User: What is the target, and where does the antibody sit on it?

Reply: The target is endodeoxyribonuclease RusA, possibly just one domain of it. The starting antibody Fv is modelled along the edge of its last strand and against the helix and loop near its N-terminus. All structures are computed, and changes in binding come from a prediction model's assessment of each variant's interface, not from measurement.

User: The target sequence is: MKEQIKQLPEFNTVKITYTVFFGSKRKIDISNVCSIVDKYFCDALVELGKLPDDNYDYIQEVNYRYGGIDKDNPRVEITLE

The starting Fv is: VH: QVQLVQSGAEVKKPGSSVKVSCKASGGTFSGYIISWVRQAPGQGLEWMGWINTYNGKTNYAQKFQGRVIITADESSNTAYMELNSLKSEDTAVYYCAKHKYILYLTEHAYLETILDIWGQGTMVTVSS VL: DIVLTQTPLSLPVSLGDQASISCRSSQSLLDSNGHTSLHWYLQKPGQSPKLLIYKVSIRASGVPDRFSGSGSGTDFTLKISRVEAEDLGVYFCSQISENYTATFGAGTKLELK

Which residues meet?

Reply: Numbering is sequential along each chain, with H: marking the heavy chain, L: the light chain and no prefix the target. In CDR-H3, H:Tyr101, H:Leu103 and H:Leu105 form backbone hydrogen bonds with Leu80, Ile78 and Val76, like an added strand. CDR-H1 and CDR-H2 meet the loop from Pro9 to Asn12, and L:Tyr100 bonds to the Gln7 backbone.

User: What does H:Ser30Leu + H:Tyr110Ser do?

Reply: The pair is predicted to be neutral, so the starting design remains the baseline. In CDR-H1, leucine rests on Asn12 as serine does, while H:110 only grazes Gln4 with either side chain.

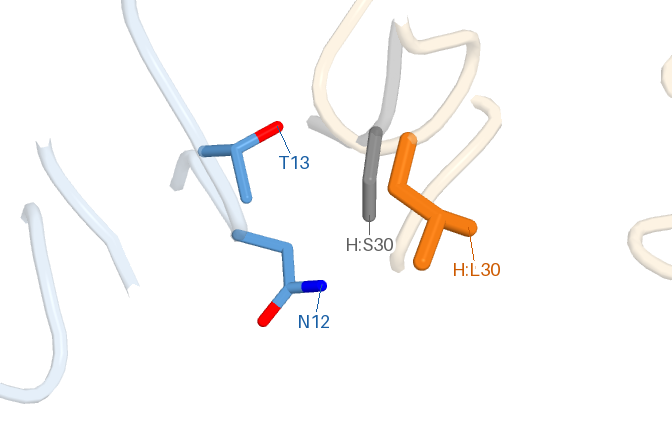
H:Ser30Leu near Asn12 and Thr13, with the old side chain gray, the new one orange and target residues blue. Each close-up shows one of several predicted models, with close polar atoms joined by dashes; the description keeps to bonds found in a majority of the models.

User: And H:Ile102Val + H:Thr106Gly?

Reply: The modelled interface improves, and this mutant becomes the baseline. Valine, like isoleucine, just brushes Glu77, Ile78 and Thr79, while glycine gives up threonine's packing on Arg75. The contacts do not explain the gain, though glycine might let CDR-H3 turn more easily.

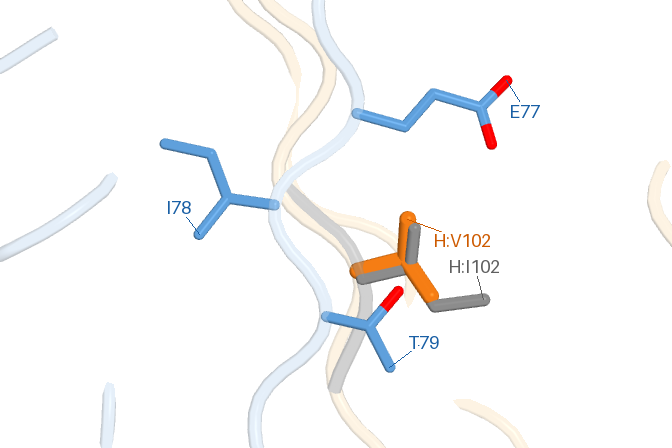
H:Ile102Val beside Glu77, Ile78 and Thr79.

User: What about H:Leu103Ala + H:Ala109Ile?

Reply: Predicted binding is far weaker, and no reliable pose emerges. In the baseline, H:Leu103 lies against Met1, Gln4, Phe41 and Ile78, and H:Ala109 sits against Gln4. Losing a hydrophobic anchor or crowding the helix could each be responsible.

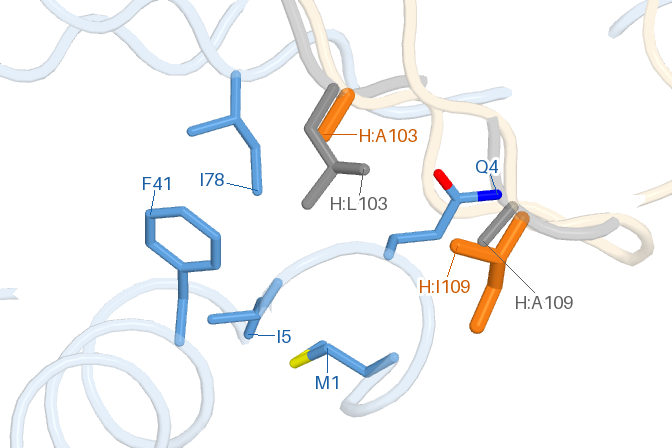
H:Leu103Ala + H:Ala109Ile with Met1, Gln4, Ile5, Phe41 and Ile78.

User: How does H:Tyr54Lys + H:Tyr101Val fare?

Reply: It is predicted to be deleterious. Lysine keeps the CDR-H2 contacts with Glu10, Phe11 and Asn12 and adds a hydrogen bond to the Phe11 backbone. Valine retains the backbone bond to Leu80 but loses the ring's packing on Leu8, Pro9, Phe11 and Leu80, a plausible cost.

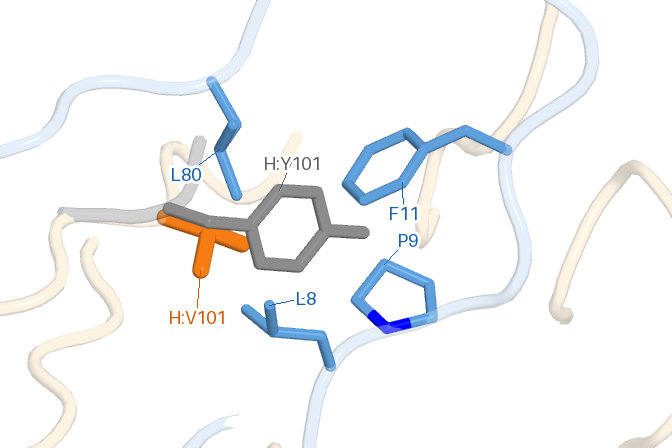
H:Tyr101Val with Leu8, Pro9, Phe11 and Leu80.

User: And H:Asn52Met?

Reply: The modelled interface deteriorates. Asparagine lightly touches Pro9 and Glu10, whereas methionine finds no stable contact. H:Ile33 also leaves Pro9, and H:Tyr54 leaves Phe11 and Asn12, suggesting that the small polar residue helps seat its neighbours.

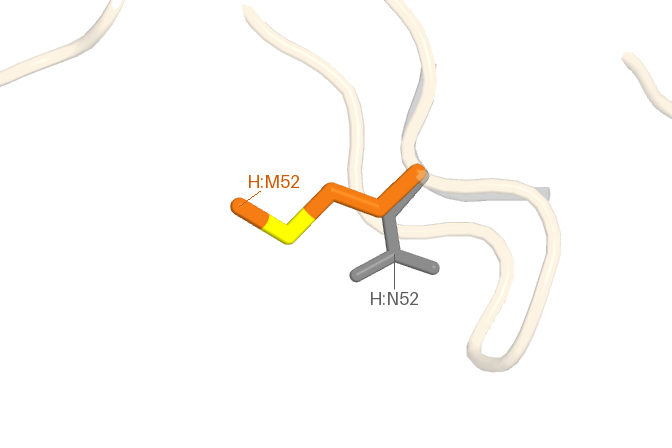
H:Asn52Met, with the old binder laid onto the new pose and no target residue close enough to draw.

User: What happens with H:Tyr54Phe?

Reply: This replacement is predicted to be tolerated, leaving the baseline unchanged. Phenylalanine covers the same Glu10, Phe11 and Asn12, so the hydroxyl appears dispensable.

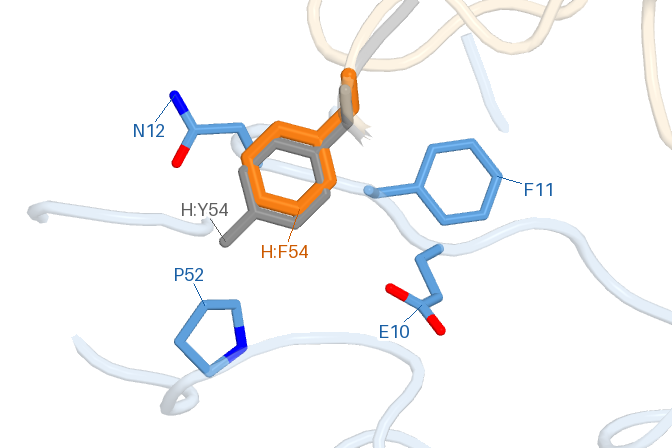
H:Tyr54Phe with Glu10, Phe11, Asn12 and Pro52.

User: And H:Asn52Tyr + H:Ala109Ser?

Reply: Predicted binding is weaker. The new tyrosine reaches Pro9, but H:Ile33 loses it, and H:Tyr54 trades its packing on Phe11 and Asn12 for a hydrogen bond to Glu10. Serine still touches Gln4, without alanine's backbone hydrogen bond. The resemblance to the methionine mutant suggests that bulk at H:52 is disruptive.

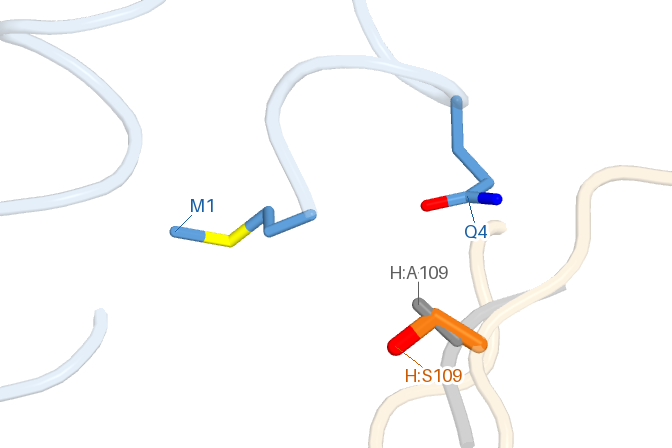
H:Ala109Ser beside Met1 and Gln4.

User: What of H:Ser30Thr + H:Lys100Arg?

Reply: Together they are predicted to be damaging. Threonine sits more closely on Asn12 than serine does, and arginine keeps lysine's charge and its packing on Thr79. These contacts offer no clear reason.

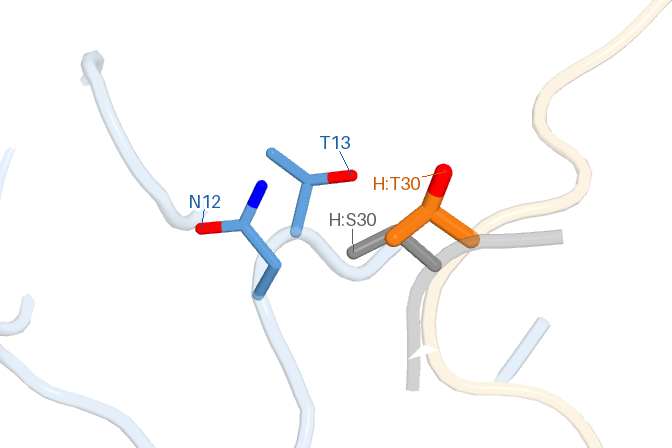
H:Ser30Thr near Asn12 and Thr13.

User: How about H:Tyr32Arg + H:Tyr54Thr?

Reply: The modelled interface deteriorates. In CDR-H1, arginine loses tyrosine's packing on Glu81 but keeps the bond to its backbone, adding another to the Thr13 backbone and packing on Phe11. Threonine touches only Glu10, bonding to its backbone. The new hydrogen bonds apparently cannot make up for the lost rings.

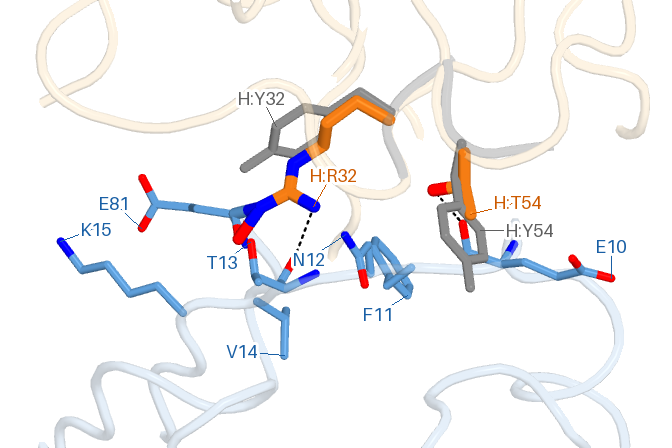
H:Tyr32Arg + H:Tyr54Thr with Glu10 through Lys15 and Glu81.

User: And H:Tyr32Val + H:Gly106Asp?

Reply: This mutant is predicted to be strongly deleterious. Valine loses both the packing and the hydrogen bond at Glu81. Aspartate merely skims Asn73, Pro74 and Arg75, so it adds charge and restricts the backbone without forming a salt bridge.

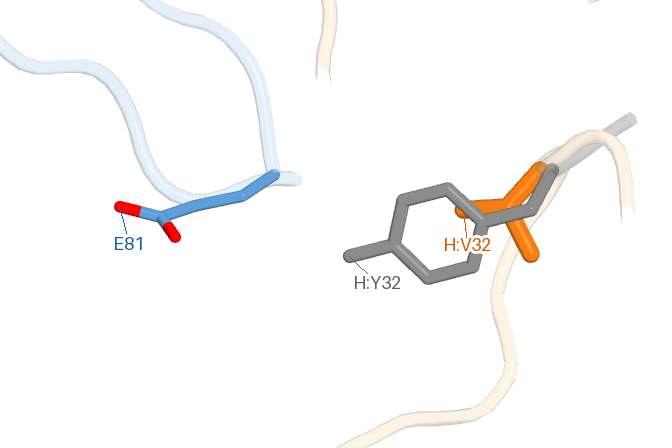
H:Tyr32Val near Glu81.

User: What does H:Tyr32Thr do alone?

Reply: It is predicted to be neutral, and the baseline stays. Threonine also loses Glu81, so that contact seems expendable here. Since threonine resembles valine in shape, H:Gly106Asp becomes the likelier cause of the previous loss, although it is not tested alone.

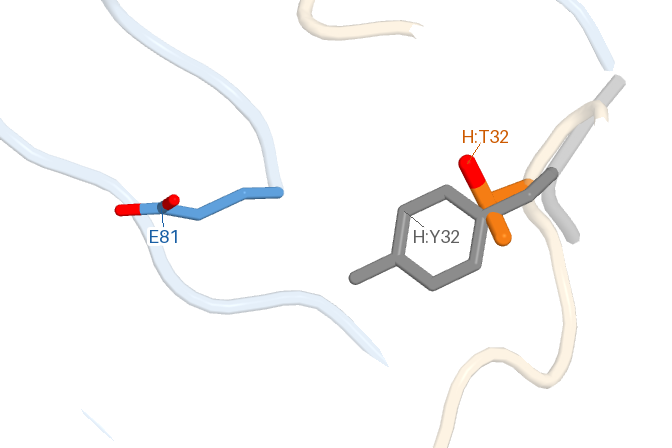
H:Tyr32Thr near Glu81.

User: And H:Ile33Leu + H:Ala109Asn?

Reply: Predicted binding is stronger, and both replacements join the baseline. Leucine still packs on Pro9, and asparagine keeps the backbone hydrogen bond to Gln4. H:Leu103 shifts from Met1 and Ile78 toward Leu8. A subtly better fit is possible, but neither replacement can be credited separately.

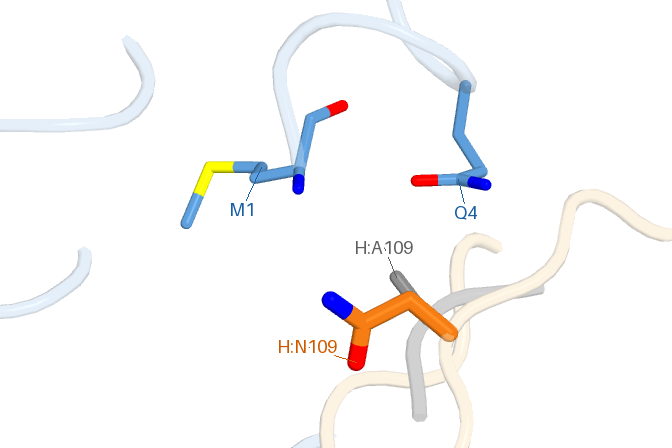
H:Ala109Asn beside Met1 and Gln4.

User: What about H:Tyr54Leu + H:Tyr101Leu?

Reply: The modelled interface deteriorates sharply. H:Leu54 loses Asn12, and H:Leu101 loses its packing on Leu8 and Leu80, though the backbone bond survives. H:Tyr32 also releases Glu81, and H:Asn52 loses a bond to the Glu10 backbone. Hydrophobicity alone seems a poor substitute for two broad rings.

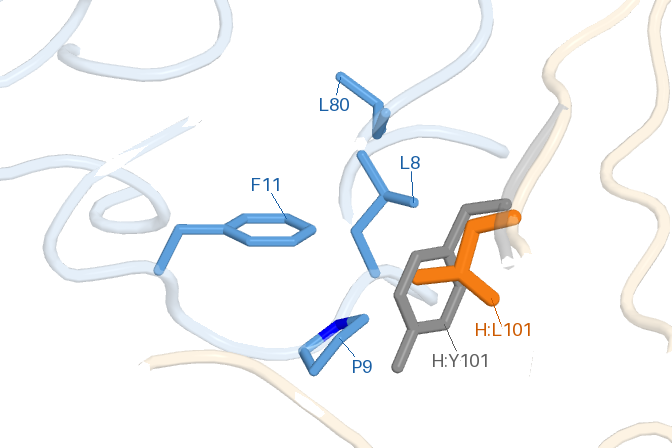
H:Tyr101Leu with Leu8, Pro9, Phe11 and Leu80.

User: And H:Leu111Phe?

Reply: It is predicted to be damaging. This CDR-H3 position meets Gln4, Gln7 and Leu8 with either side chain, while H:Leu103 now also touches Ile5. No contact is lost, so a poorer fit of the rigid ring against the helix is only a guess.

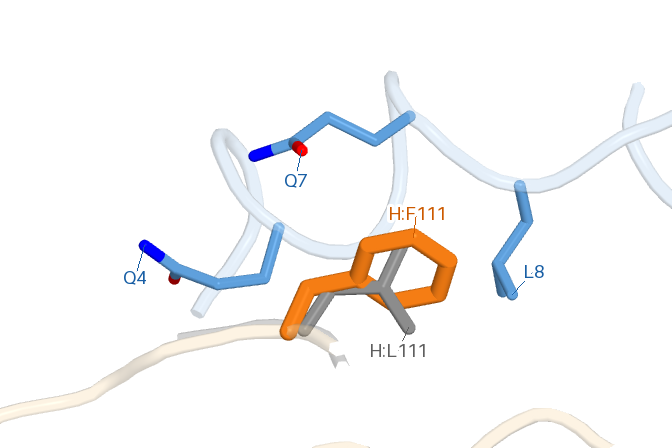
H:Leu111Phe with Gln4, Gln7 and Leu8.

User: How does H:Leu33Val compare?

Reply: Predicted binding is weaker. Valine still reaches Pro9, but neighbouring H:Tyr32 loses its bond to the Glu81 backbone. The shorter side chain may seat CDR-H1 less well.

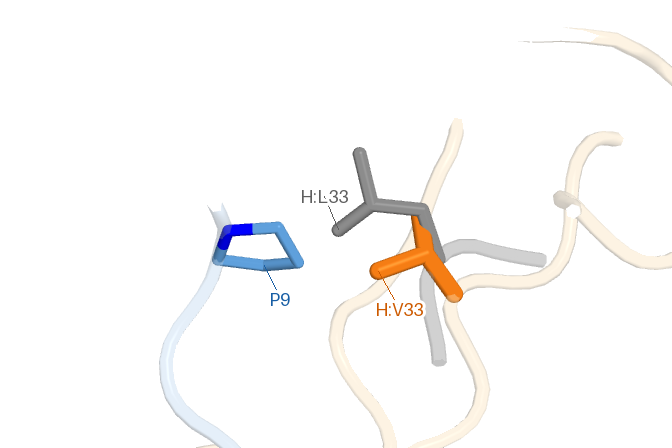
H:Leu33Val beside Pro9.

User: And H:Tyr54Asn + H:Lys57Arg?

Reply: The pair is predicted to be severely damaging. Asparagine touches Pro9 instead of Glu10, Phe11 and Asn12, while H:57 has no lasting contact either way. H:Leu33 loses Pro9, and the hydrogen bonds from H:Asn52 to Glu10 and framework H:Glu74 to Asn12 disappear, suggesting the whole patch slips.

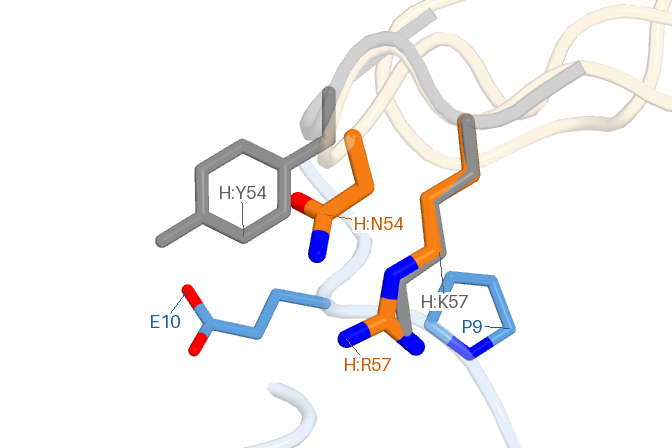
H:Tyr54Asn + H:Lys57Arg with Pro9 and Glu10, the old binder laid onto the new pose.

User: What does H:Tyr54Val do?

Reply: Predicted binding is much weaker. Valine reaches only Glu10, while H:Leu33 loses Pro9, H:Asn52 its Glu10 bond and H:Tyr101 its packing on Leu80. This single replacement, set beside the tolerated phenylalanine, suggests that a ring here supports the surrounding contacts.

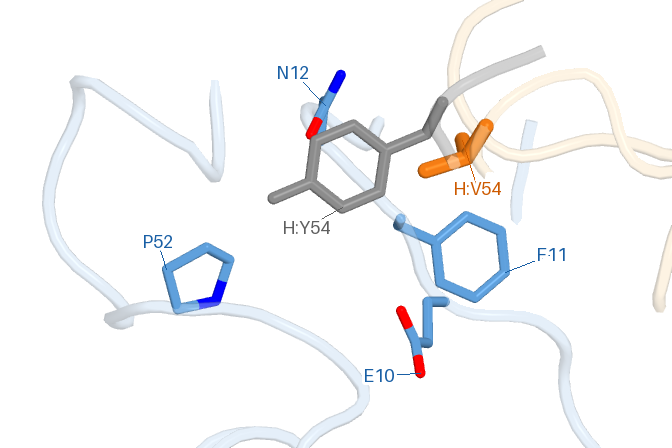
H:Tyr54Val with Glu10, Phe11, Asn12 and Pro52.

User: And H:Thr28Tyr?

Reply: It is predicted to be beneficial and enters the baseline. In CDR-H1, threonine touches Val14 and bonds to the Glu81 backbone; tyrosine gives up that bond but spreads across Thr13, Val14 and Lys15. H:Tyr32 also gains packing on Val14 and a bond to the Lys15 backbone. Wider coverage of this loop probably explains the gain.

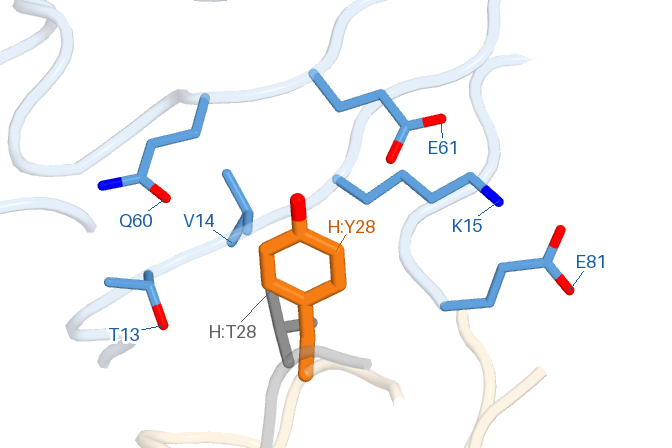
H:Thr28Tyr with Thr13, Val14, Lys15, Gln60, Glu61 and Glu81.

User: Which design is best overall?

Reply: The one carrying H:Thr28Tyr + H:Ile33Leu + H:Ile102Val + H:Thr106Gly + H:Ala109Asn. Its interface is confidently modelled, and predicted binding is far stronger than at the start.

Its sequence is: VH: QVQLVQSGAEVKKPGSSVKVSCKASGGYFSGYLISWVRQAPGQGLEWMGWINTYNGKTNYAQKFQGRVIITADESSNTAYMELNSLKSEDTAVYYCAKHKYVLYLGEHNYLETILDIWGQGTMVTVSS VL: DIVLTQTPLSLPVSLGDQASISCRSSQSLLDSNGHTSLHWYLQKPGQSPKLLIYKVSIRASGVPDRFSGSGSGTDFTLKISRVEAEDLGVYFCSQISENYTATFGAGTKLELK

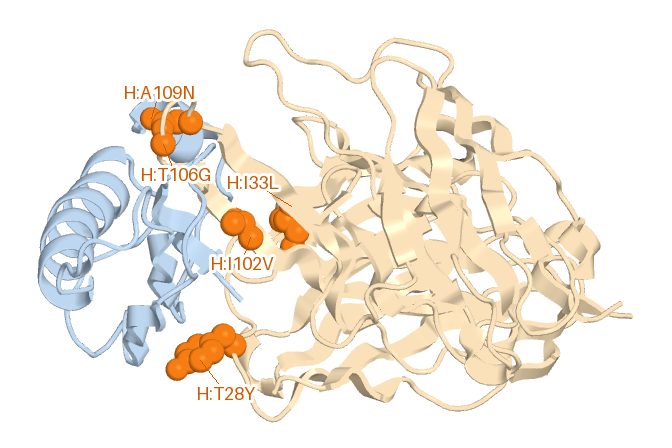
The final complex, with the target pale blue, the binder pale orange and side chains that differ from the start as orange spheres.

User: What does this target want from a binder?

Reply: The predictions favor a CDR-H3 that pairs its backbone with Val76, Ile78 and Leu80 and supplies hydrophobic side chains: H:Tyr101 against Leu8, Pro9 and Phe11, H:Leu103 against Leu8 and Phe41, and H:Leu105 against Met1 and Ile78. Leucine suits H:111 beside the helix, and H:Lys100 pairs with Glu81 in the final model.

Along the loop from Pro9 to Lys15, they favor aromatic rings at H:28 and H:54, leucine at H:33 and a small polar asparagine at H:52. Valine at H:102, glycine at H:106 and asparagine at H:109 are favored too, though only as members of pairs.

They disfavor non-aromatic residues at H:54, bulk at H:52, valine at H:33 and phenylalanine at H:111. On evidence from double mutants, shrinking H:101 or H:103 and placing aspartate at H:106 also look best avoided.